Target, a BLUF domain-containing protein from Caulobacteraceae: MRTEVGGLEQLIYISVAKGRAESAMQMSDILDQARPNNARDGVTGALTAVNGRFLQIIEGPAARLDDLLARLAEDERHRDLEILERRQVLGRTFADWDMVSPRLMPAEVNKLAVLLDEDRRDLDAYAPVFLDALARQSAVLDDSRSPSSSLPEGGASRSDGAGGASK

Binder, the starting nanobody (VHH): QVQLVETGGGSVQAGDSLTLSCAASERLSSNYLVGWYRQVPGKEREPVAALDLGDGDTNYADSVEGRFTISRDNAKNTMYLRMSSLKPEDTAVYYCAAQDPAGNVLSRLYWGQGTQVTVSS

Predicted starting complex, target first:
């Protein structure tokens, strides 16, 4: 359900991560801690780490974004939080995602790094990279939504004996 | 790229009805979100109503819910705001707004130039 008109905003921020920001374990911990508050507050978005920095797009009621930013300013897992852009919107870009970290291909990581090196501040430059990665993930998950069981690769897995053992 | 032109503003008395129109320079695809904002001098623009062109979902500010209706006419590339039971506090410049299709990241609002609505008590 869309939020009420007059409250919905989007913003993108960057910060300097402390420790190993690109660690899957640290990212998972951050997302696990954020989801209950974001679901309660009607906040959606995506978070990634690039070259030792967190890059996050969030959207929701303006007052809830203010509250979230205040909490992020006190979060010890990063420093130097900077809002690149914040704006009013009529609807959500990440409505299906309470807070996720897209799995980026190396080319997508490089594209975000280039945008940061170019000092791009507009959300429109960054969001397509997040959305493309999320759409790719959803396509993989759709294959796993077989009707009766979790056999997305039924007999057509990428390897006959090691499909589920990859990684 | 998309240009929006509002018409239909004017001066009316409290209790009257008025319908605003917003003509788009090109057909807006079903992925677009459209809406109306208003601005009183010295204050920030505030959203009034929104419409999802894809599923027809609508949303209204509390101050206008039940009195205002947003709609569209696909044949004419036109969006409307029907305002009934107008009050002096509805006096403002009304702006039409549109948000790009999802494939290009729907974060930029296109704005019209605005139309004045004045409601006398």
């Amino acid at each position: 359900m869309r939020t009420e008109v007059g409250g919905l905003e989007q913003l993108i921020y960057i910060s300097v991560a402390k420790g190993r920001a690109e660690s899957a374990m640290q990212m998972s911990d951050i997302l696990d801690q954020a989801r209950p508050n974001n679901a309660r507050d009607g906040v959606t978005g995506a978070l990634t780490a690039v070259n030792g920095r967190f890059l996050q797009i969030i959207e929701g009621p303006a007052a809830r974004l203010d509250d979230l930013l205040a909490r992020l300013a006190e979060d010890e897992r990063h420093r130097d939080l900077e809002i690149l852009e914040r704006r009013q919107v009529l609807g959500r870009t990440f409505a299906d995602w309470d807070m996720v970290s897209p799995r980026l291909m190396p080319a997508e990581v490089n594209k975000l790094a280039v945008l940061l090196d170019e000092d791009r501040r507009d959300l429109d430059a960054y969001a397509p990279v997040f959305l493309d990665a999320l759409a790719r993930q959803s396509a993989v998950l759709d294959d796993s939504r077989s009707p009766s069981s979790s056999l997305p690769e039924g007999g057509a897995s990428r390897s006959d004996g090691a499909g589920g053992a990859s990684k | 790229q998309v240009q929006l032109v509002e018409t239909g503003g004017g001066s009316v008395q409290a209790g009257d009805s008025l319908t605003l129109s917003c003509a788009a320079s090109e057909r807006l695809s079903s992925n677009y979100l459209v809406g109306w904002y208003r601005q009183v001098p010295g204050k920030e623009r505030e959203p009034v109503a929104a419409l999802d062109l894809g599923d027809g979902d609508t949303n209204y500010a509390d101050s206008v819910e039940g009195r205002f209706t947003i709609s569209r006419d696909n044949a004419k590339n036109t969006m409307y705001l029907r305002m009934s039971s107008l009050k002096p506090e509805d006096t403002a410049v009304y702006y039409c707004a549109a948000q790009d299709p999802a494939g290009n990241v729907l974060s930029r609002l296109y704005w019209g130039q605005g139309t004045q609505v004045t409601v006398s008590s």

BLUF domains are best known as flavin-binding sensors of blue light. Every complex described here was a computed model, and every effect on binding was predicted by scoring the modelled interface, so nothing below was measured. Residues are numbered sequentially along each chain, not by an antibody scheme.

The nanobody sat against a mixed surface of the target. One part was the N-terminal loop, from M1 to G7. Next to it ran a strand carrying E85, R87 and Q88, which led into a loop of V89, L90, G91, R92 and T93. A helix supplied D124 and P128. The surface therefore offered greasy patches, exposed backbone and charges of both signs.

In the starting design, binder residues L33 (CDR1) and Y37 (framework) both rested against target L90. D52 and N59, both in CDR2, reached the N-terminal loop, D52 through a salt bridge with R2 and N59 through a hydrogen bond to the backbone of T3. CDR3 covered the strand, the loop after it and the helix: Q99 lay at V89, L90 and G91, V105 at P128, S107 at R87, R108 at D124, and L109 at Q88 and L90.

Variant 1: Q99L

The first edit, Q99L, replaced a polar CDR3 side chain with a greasy one of similar size. Predicted affinity decreased, and the starting design remained the best design so far. Q99 had nestled against V89 and L90 of the target while its side chain hydrogen-bonded to the backbone of L90 and G91. For L99 the model gave no trustworthy placement, so no new contacts can be read. The likely cost was polarity: leucine cannot make those side-chain hydrogen bonds.

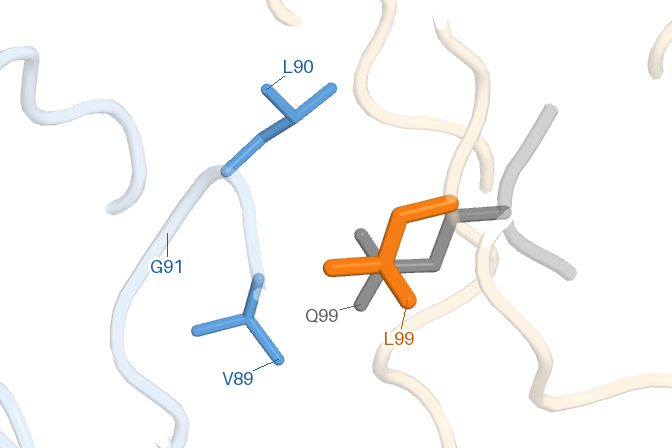
Close-up of Q99L near target residues V89, L90 and G91, with the old side chain in gray, the new one in orange and the target's residues in blue. These views use one predicted model apiece and draw its polar contacts as dashes; the text counts only contacts that most of the models share.

Variant 2: Q99I

Q99I put a different greasy side chain at the same CDR3 position of the starting design. This too decreased predicted affinity, so the edit was not carried forward. The contacts at stake were again those with V89 and L90 and the hydrogen bonds to the backbone of L90 and G91. I99 was not placed reliably. Like leucine, isoleucine has no polar group in its side chain, which would explain the loss in the same way.

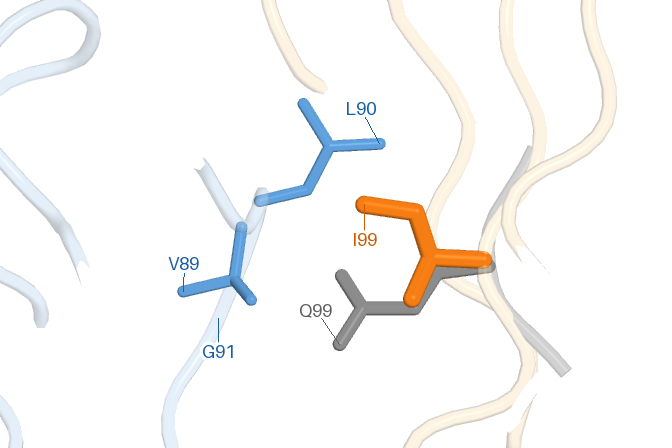
Close-up of Q99I near target residues V89, L90 and G91, with the variant laid onto the earlier design's pose.

Variant 3: Q99L and V105L

Two CDR3 edits, Q99L and V105L, were made together in the starting design. The pair decreased predicted affinity, and the best design so far did not change. V105 had rested against P128 on the target's helix, and leucine would keep that position greasy while making it larger. Neither new side chain had a dependable modelled position. Q99L had already lowered the prediction alone, probably through its lost hydrogen bonds, so this result says little about V105L itself.

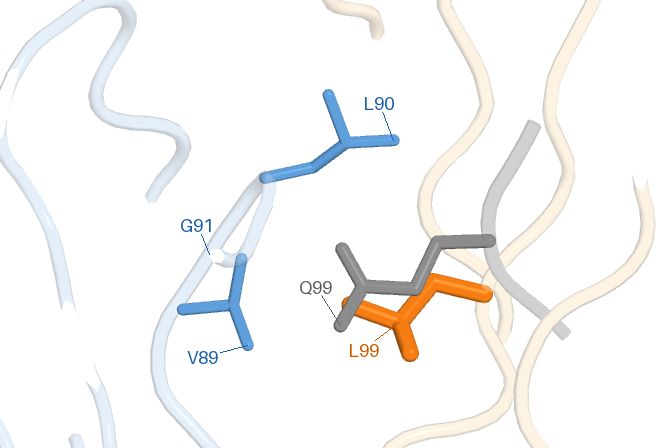
Close-up of Q99L, from the variant that also carried V105L, near target residues V89, L90 and G91.

Variant 4: V105I and L109I

V105I and L109I, again both in CDR3, were the next edits to the starting design. Predicted affinity went down, and neither edit was kept. V105 had touched P128, while L109 had lain against Q88 and L90. Both replacements were as greasy as the residues they displaced, yet the model could not place either with confidence. The contacts do not explain the drop, and the two edits cannot be told apart.

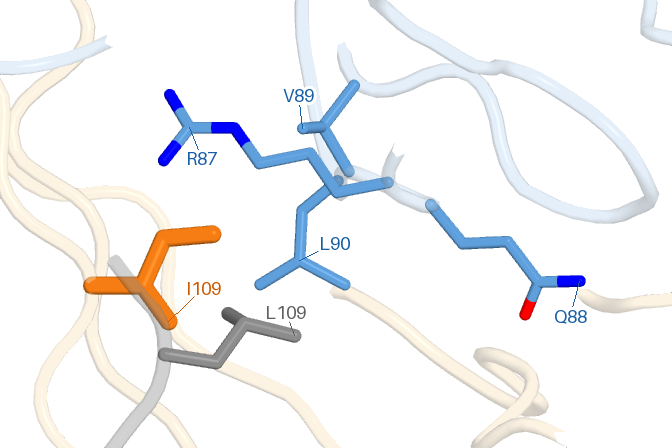
Close-up of L109I, from the variant that also carried V105I, near target residues R87, Q88, V89 and L90.

Variant 5: G35P

G35P changed a CDR1 glycine of the starting design to proline. The result was a decrease in predicted affinity, leaving the best design so far as it was. G35 had only grazed L90 of the target, so there was little direct contact to lose. P35 had no reliable placement. Glycine has no side chain, and the added bulk may have been unwelcome here, though the contacts alone do not show this.

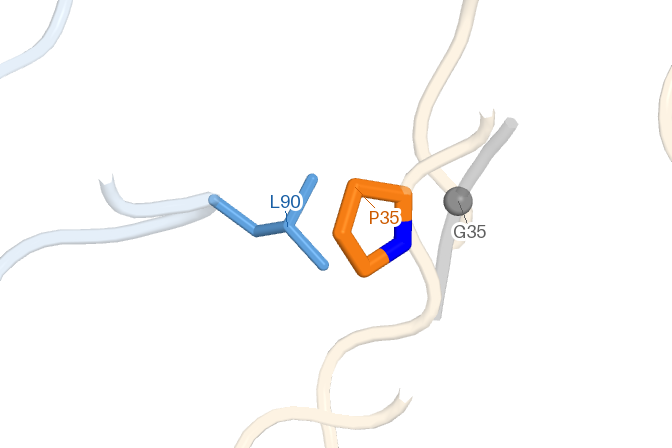
Close-up of G35P near target residue L90, with the variant laid onto the earlier design's pose.

Variant 6: G35E

At the same CDR1 glycine, G35E introduced a longer, negatively charged side chain. Predicted affinity again decreased, and the starting design still stood as the best design so far. The original glycine made only its slight contact with L90, and the position of E35 was too uncertain to interpret. Added size is a reason that fits both proline and glutamate, although glutamate also brought a charge beside a greasy leucine.

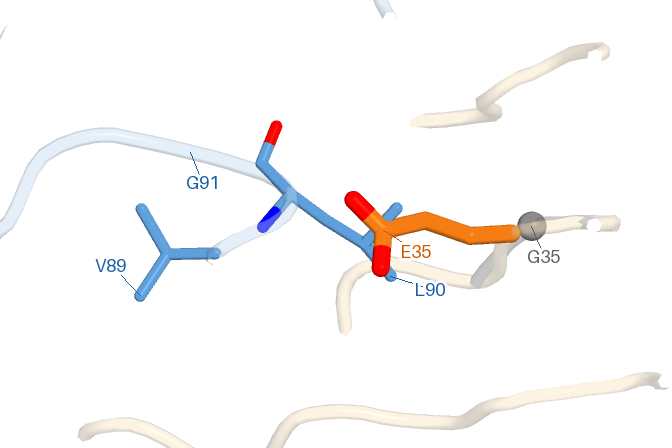
Close-up of G35E near target residues V89, L90 and G91, with the variant laid onto the earlier design's pose.

Variant 7: P101Y

P101Y replaced a CDR3 proline with tyrosine. It increased predicted affinity by a large margin and became the best design so far. P101 had made no steady contact with the target. Y101 lay against R2, and its side chain hydrogen-bonded to the backbone of R92. Nearby, binder L106 gained contact with R92, while Q99 gave up its contact with L90's side chain and its hydrogen bond to G91, keeping the one to the backbone of L90. R108 was now paired with E85 instead of D124. Tyrosine probably helped because it is both large and able to hydrogen-bond, filling a position that had contributed little.

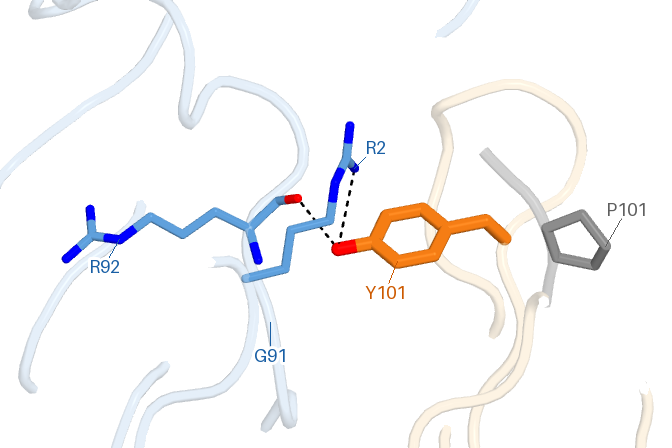
Close-up of P101Y near target residues R2, G91 and R92.

Variant 8: Q99F and R108S

Q99F and R108S were added together to the design carrying Y101. Predicted affinity decreased sharply, and both edits were dropped. Q99 had touched V89 and hydrogen-bonded to the backbone of L90, and R108 had formed a salt bridge with E85. Neither F99 nor S108 was placed with any certainty. Phenylalanine, like leucine and isoleucine before it, cannot replace glutamine's hydrogen bond. How much R108S added to the loss cannot be separated here.

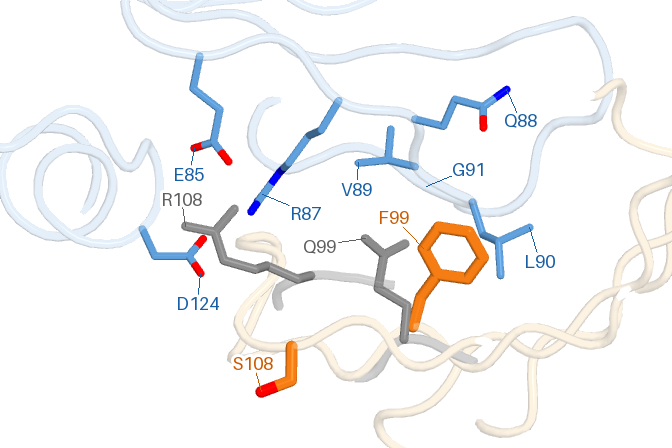
Close-up of Q99F and R108S near target residues E85, R87, Q88, V89, L90, G91 and D124, with the variant laid onto the earlier design's pose.

Variant 9: L106Y and S107I

The neighboring CDR3 edits L106Y and S107I were tried together, also in the design with Y101. They caused a large decrease in predicted affinity, so that design remained the best so far. L106 had sat among V89, G91 and R92, with its backbone hydrogen-bonded to R87. S107 had made only light contact with R87 and D124. The new residues had no believable pose. Tyrosine may have been too bulky for leucine's place, but the pair does not show which edit did the harm.

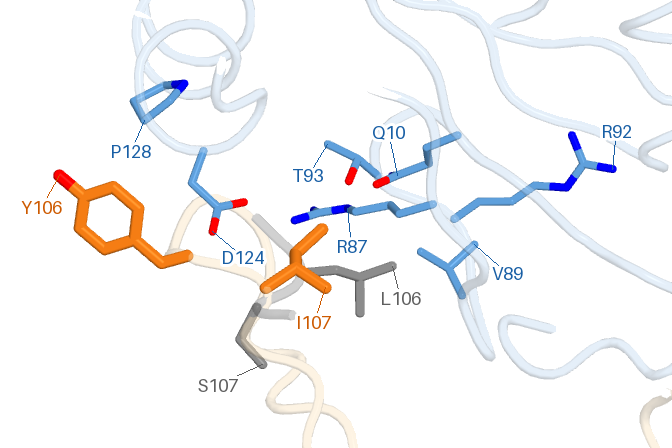
Close-up of L106Y and S107I near target residues Q10, R87, V89, R92, T93, D124 and P128, with the variant laid onto the earlier design's pose.

Variant 10: R108N and L109P

R108N and L109P changed two adjacent residues near the end of CDR3. Predicted affinity decreased sharply, and neither edit was carried forward. R108 had held its salt bridge with E85, and L109 had rested on Q88 and L90. Neither replacement settled into a clear position. Asparagine is uncharged and could not have kept the salt bridge, but this variant alone cannot divide the blame between the two edits.

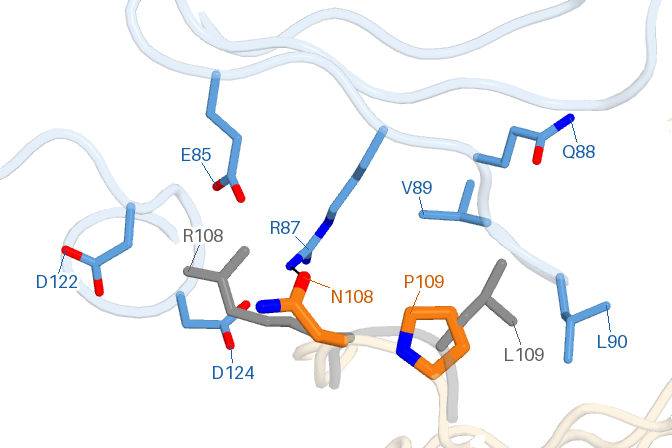
Close-up of R108N and L109P near target residues E85, R87, Q88, V89, L90, D122 and D124.

Variant 11: L109P

L109P was then made by itself, with R108 left in place. Predicted affinity increased, and the edit was added to the best design so far. L109 had contacted Q88 and L90, whereas P109 lay against R87. Binder R45, in the framework, gained a hydrogen bond to Q88. Proline's smaller side chain may have left more room around Q88. The result also shows that L109P was not harmful in itself, so the earlier loss came from R108N or from the combination.

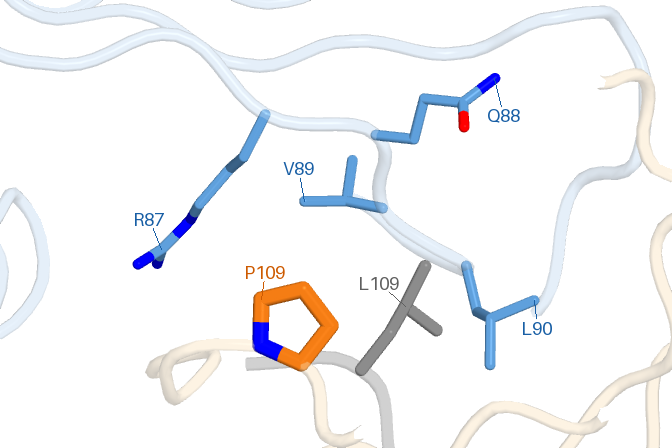
Close-up of L109P near target residues R87, Q88, V89 and L90.

Variant 12: L106I and S107R

L106I and S107R were made together in the design carrying Y101 and P109. The pair increased predicted affinity, and both edits were kept. I106 retained its neighbors V89, G91 and R92, added M1, and hydrogen-bonded through its backbone to T93 as well as R87. S107 had scarcely met D124, but R107 made firm contact with it. Arginine's greater length probably helped it reach D124. The two edits were never separated, so neither can claim the gain.

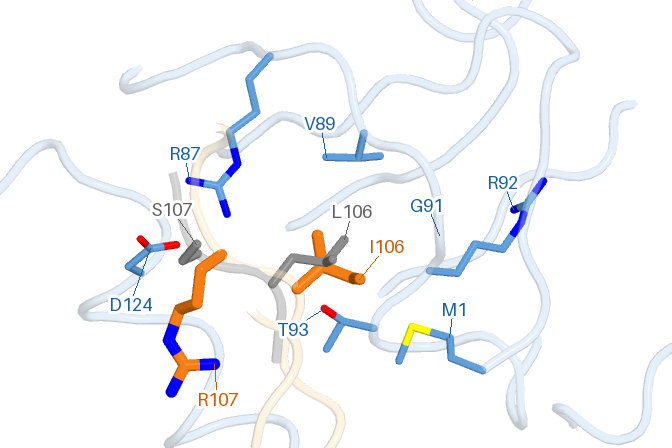
Close-up of L106I and S107R near target residues M1, R87, V89, G91, R92, T93 and D124.

Variant 13: R108F

R108F exchanged a charged CDR3 side chain for a large aromatic one. Predicted affinity fell sharply, and R108 was retained. It had formed a salt bridge with E85 and lain along R87, despite the like charge there, while its backbone hydrogen-bonded to D124. F108 could not be placed reliably. A bulky, greasy ring was probably a poor match for surroundings dominated by the charged residues E85, R87 and D124.

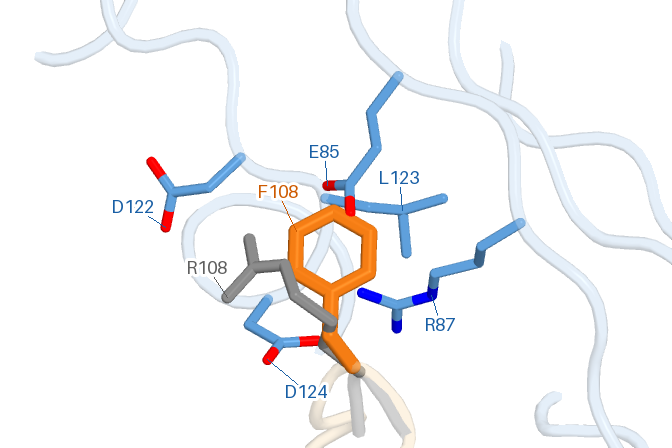
Close-up of R108F near target residues E85, R87, D122, L123 and D124, with the variant laid onto the earlier design's pose.

Variant 14: R107H

R107H substituted histidine for the arginine introduced at position 107 of CDR3. Predicted affinity was essentially unchanged, so the best design so far kept R107. Both side chains rested against D124. Histidine is smaller and usually carries less positive charge, but it preserved the one contact seen here, which probably accounts for the level result.

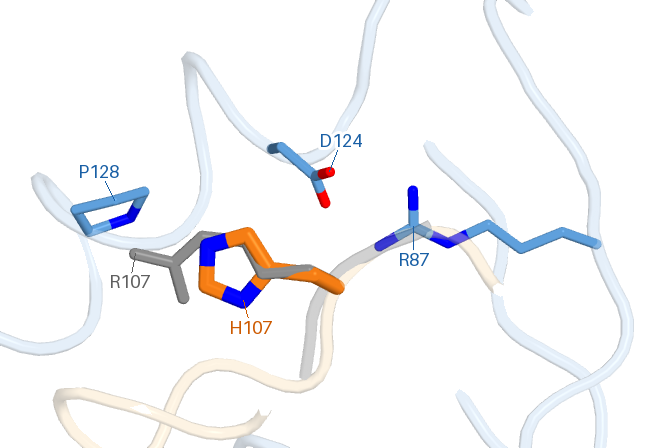
Close-up of R107H near target residues R87, D124 and P128.

Variant 15: R108S

R108S replaced the CDR3 arginine with a small, uncharged residue, this time without any other edit. Predicted affinity held about level, and the best design so far was left as it was. S108 lost the salt bridge with E85 and the contact with R87, but its backbone still hydrogen-bonded to D124. Losing the salt bridge may have been offset by removing arginine's like charge from beside R87.

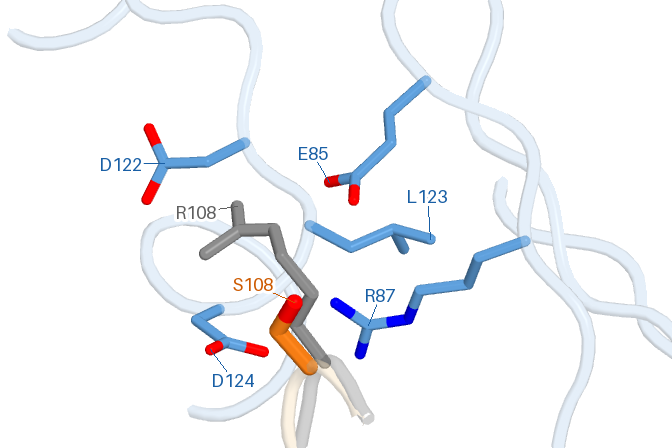
Close-up of R108S near target residues E85, R87, D122, L123 and D124.

The best design overall

The best design overall carried P101Y, L106I, S107R and L109P. Its predicted affinity was far above that of the starting nanobody, and its interface was modelled with confidence.

Final binder sequence: QVQLVETGGGSVQAGDSLTLSCAASERLSSNYLVGWYRQVPGKEREPVAALDLGDGDTNYADSVEGRFTISRDNAKNTMYLRMSSLKPEDTAVYYCAAQDYAGNVIRRPYWGQGTQVTVSS

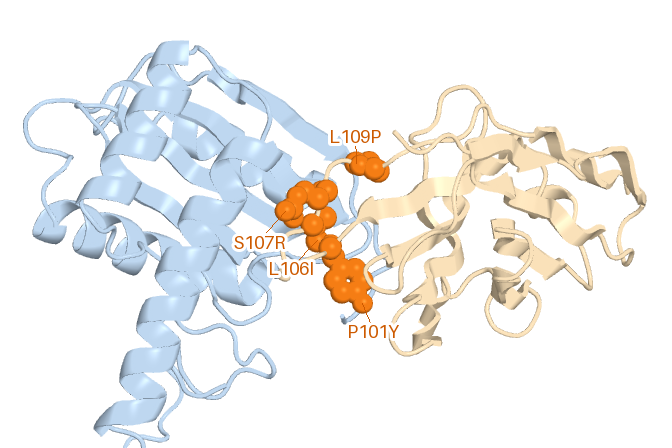
The whole final complex, with the target in pale blue, the binder in pale orange and the side chains that differ from the start as orange spheres.

What this target wants from a binder

The predictions favor a CDR3 that matches each part of this surface with a different kind of side chain. Position 99 should hydrogen-bond to the backbone of L90, as glutamine does. Leucine and isoleucine both failed there alone, and phenylalanine failed alongside another edit. Position 101 favors a large side chain that can also hydrogen-bond. Tyrosine was the clearest single gain, although in the final model it rested on M1 and no longer showed its earlier bond to R92.

Position 106 suits a medium-sized greasy residue beside M1, V89 and G91. Isoleucine did well and tyrosine badly, but each arrived with a change at 107. Position 107 favors a side chain that reaches D124, and arginine and histidine were predicted to serve equally. At 108, a large aromatic is best avoided. Arginine and serine scored alike in the final setting, so the salt bridge with E85 appears optional there. Proline suits position 109.

Outside CDR3, the final model kept L33 and Y37 against L90, and N59 on the backbone of T3. None of these three was varied, so their importance is inferred from contacts alone. G35 is best left as glycine, since both larger replacements lowered predicted affinity. V105 touches P128, but it was changed only in company, so its own preference remains open.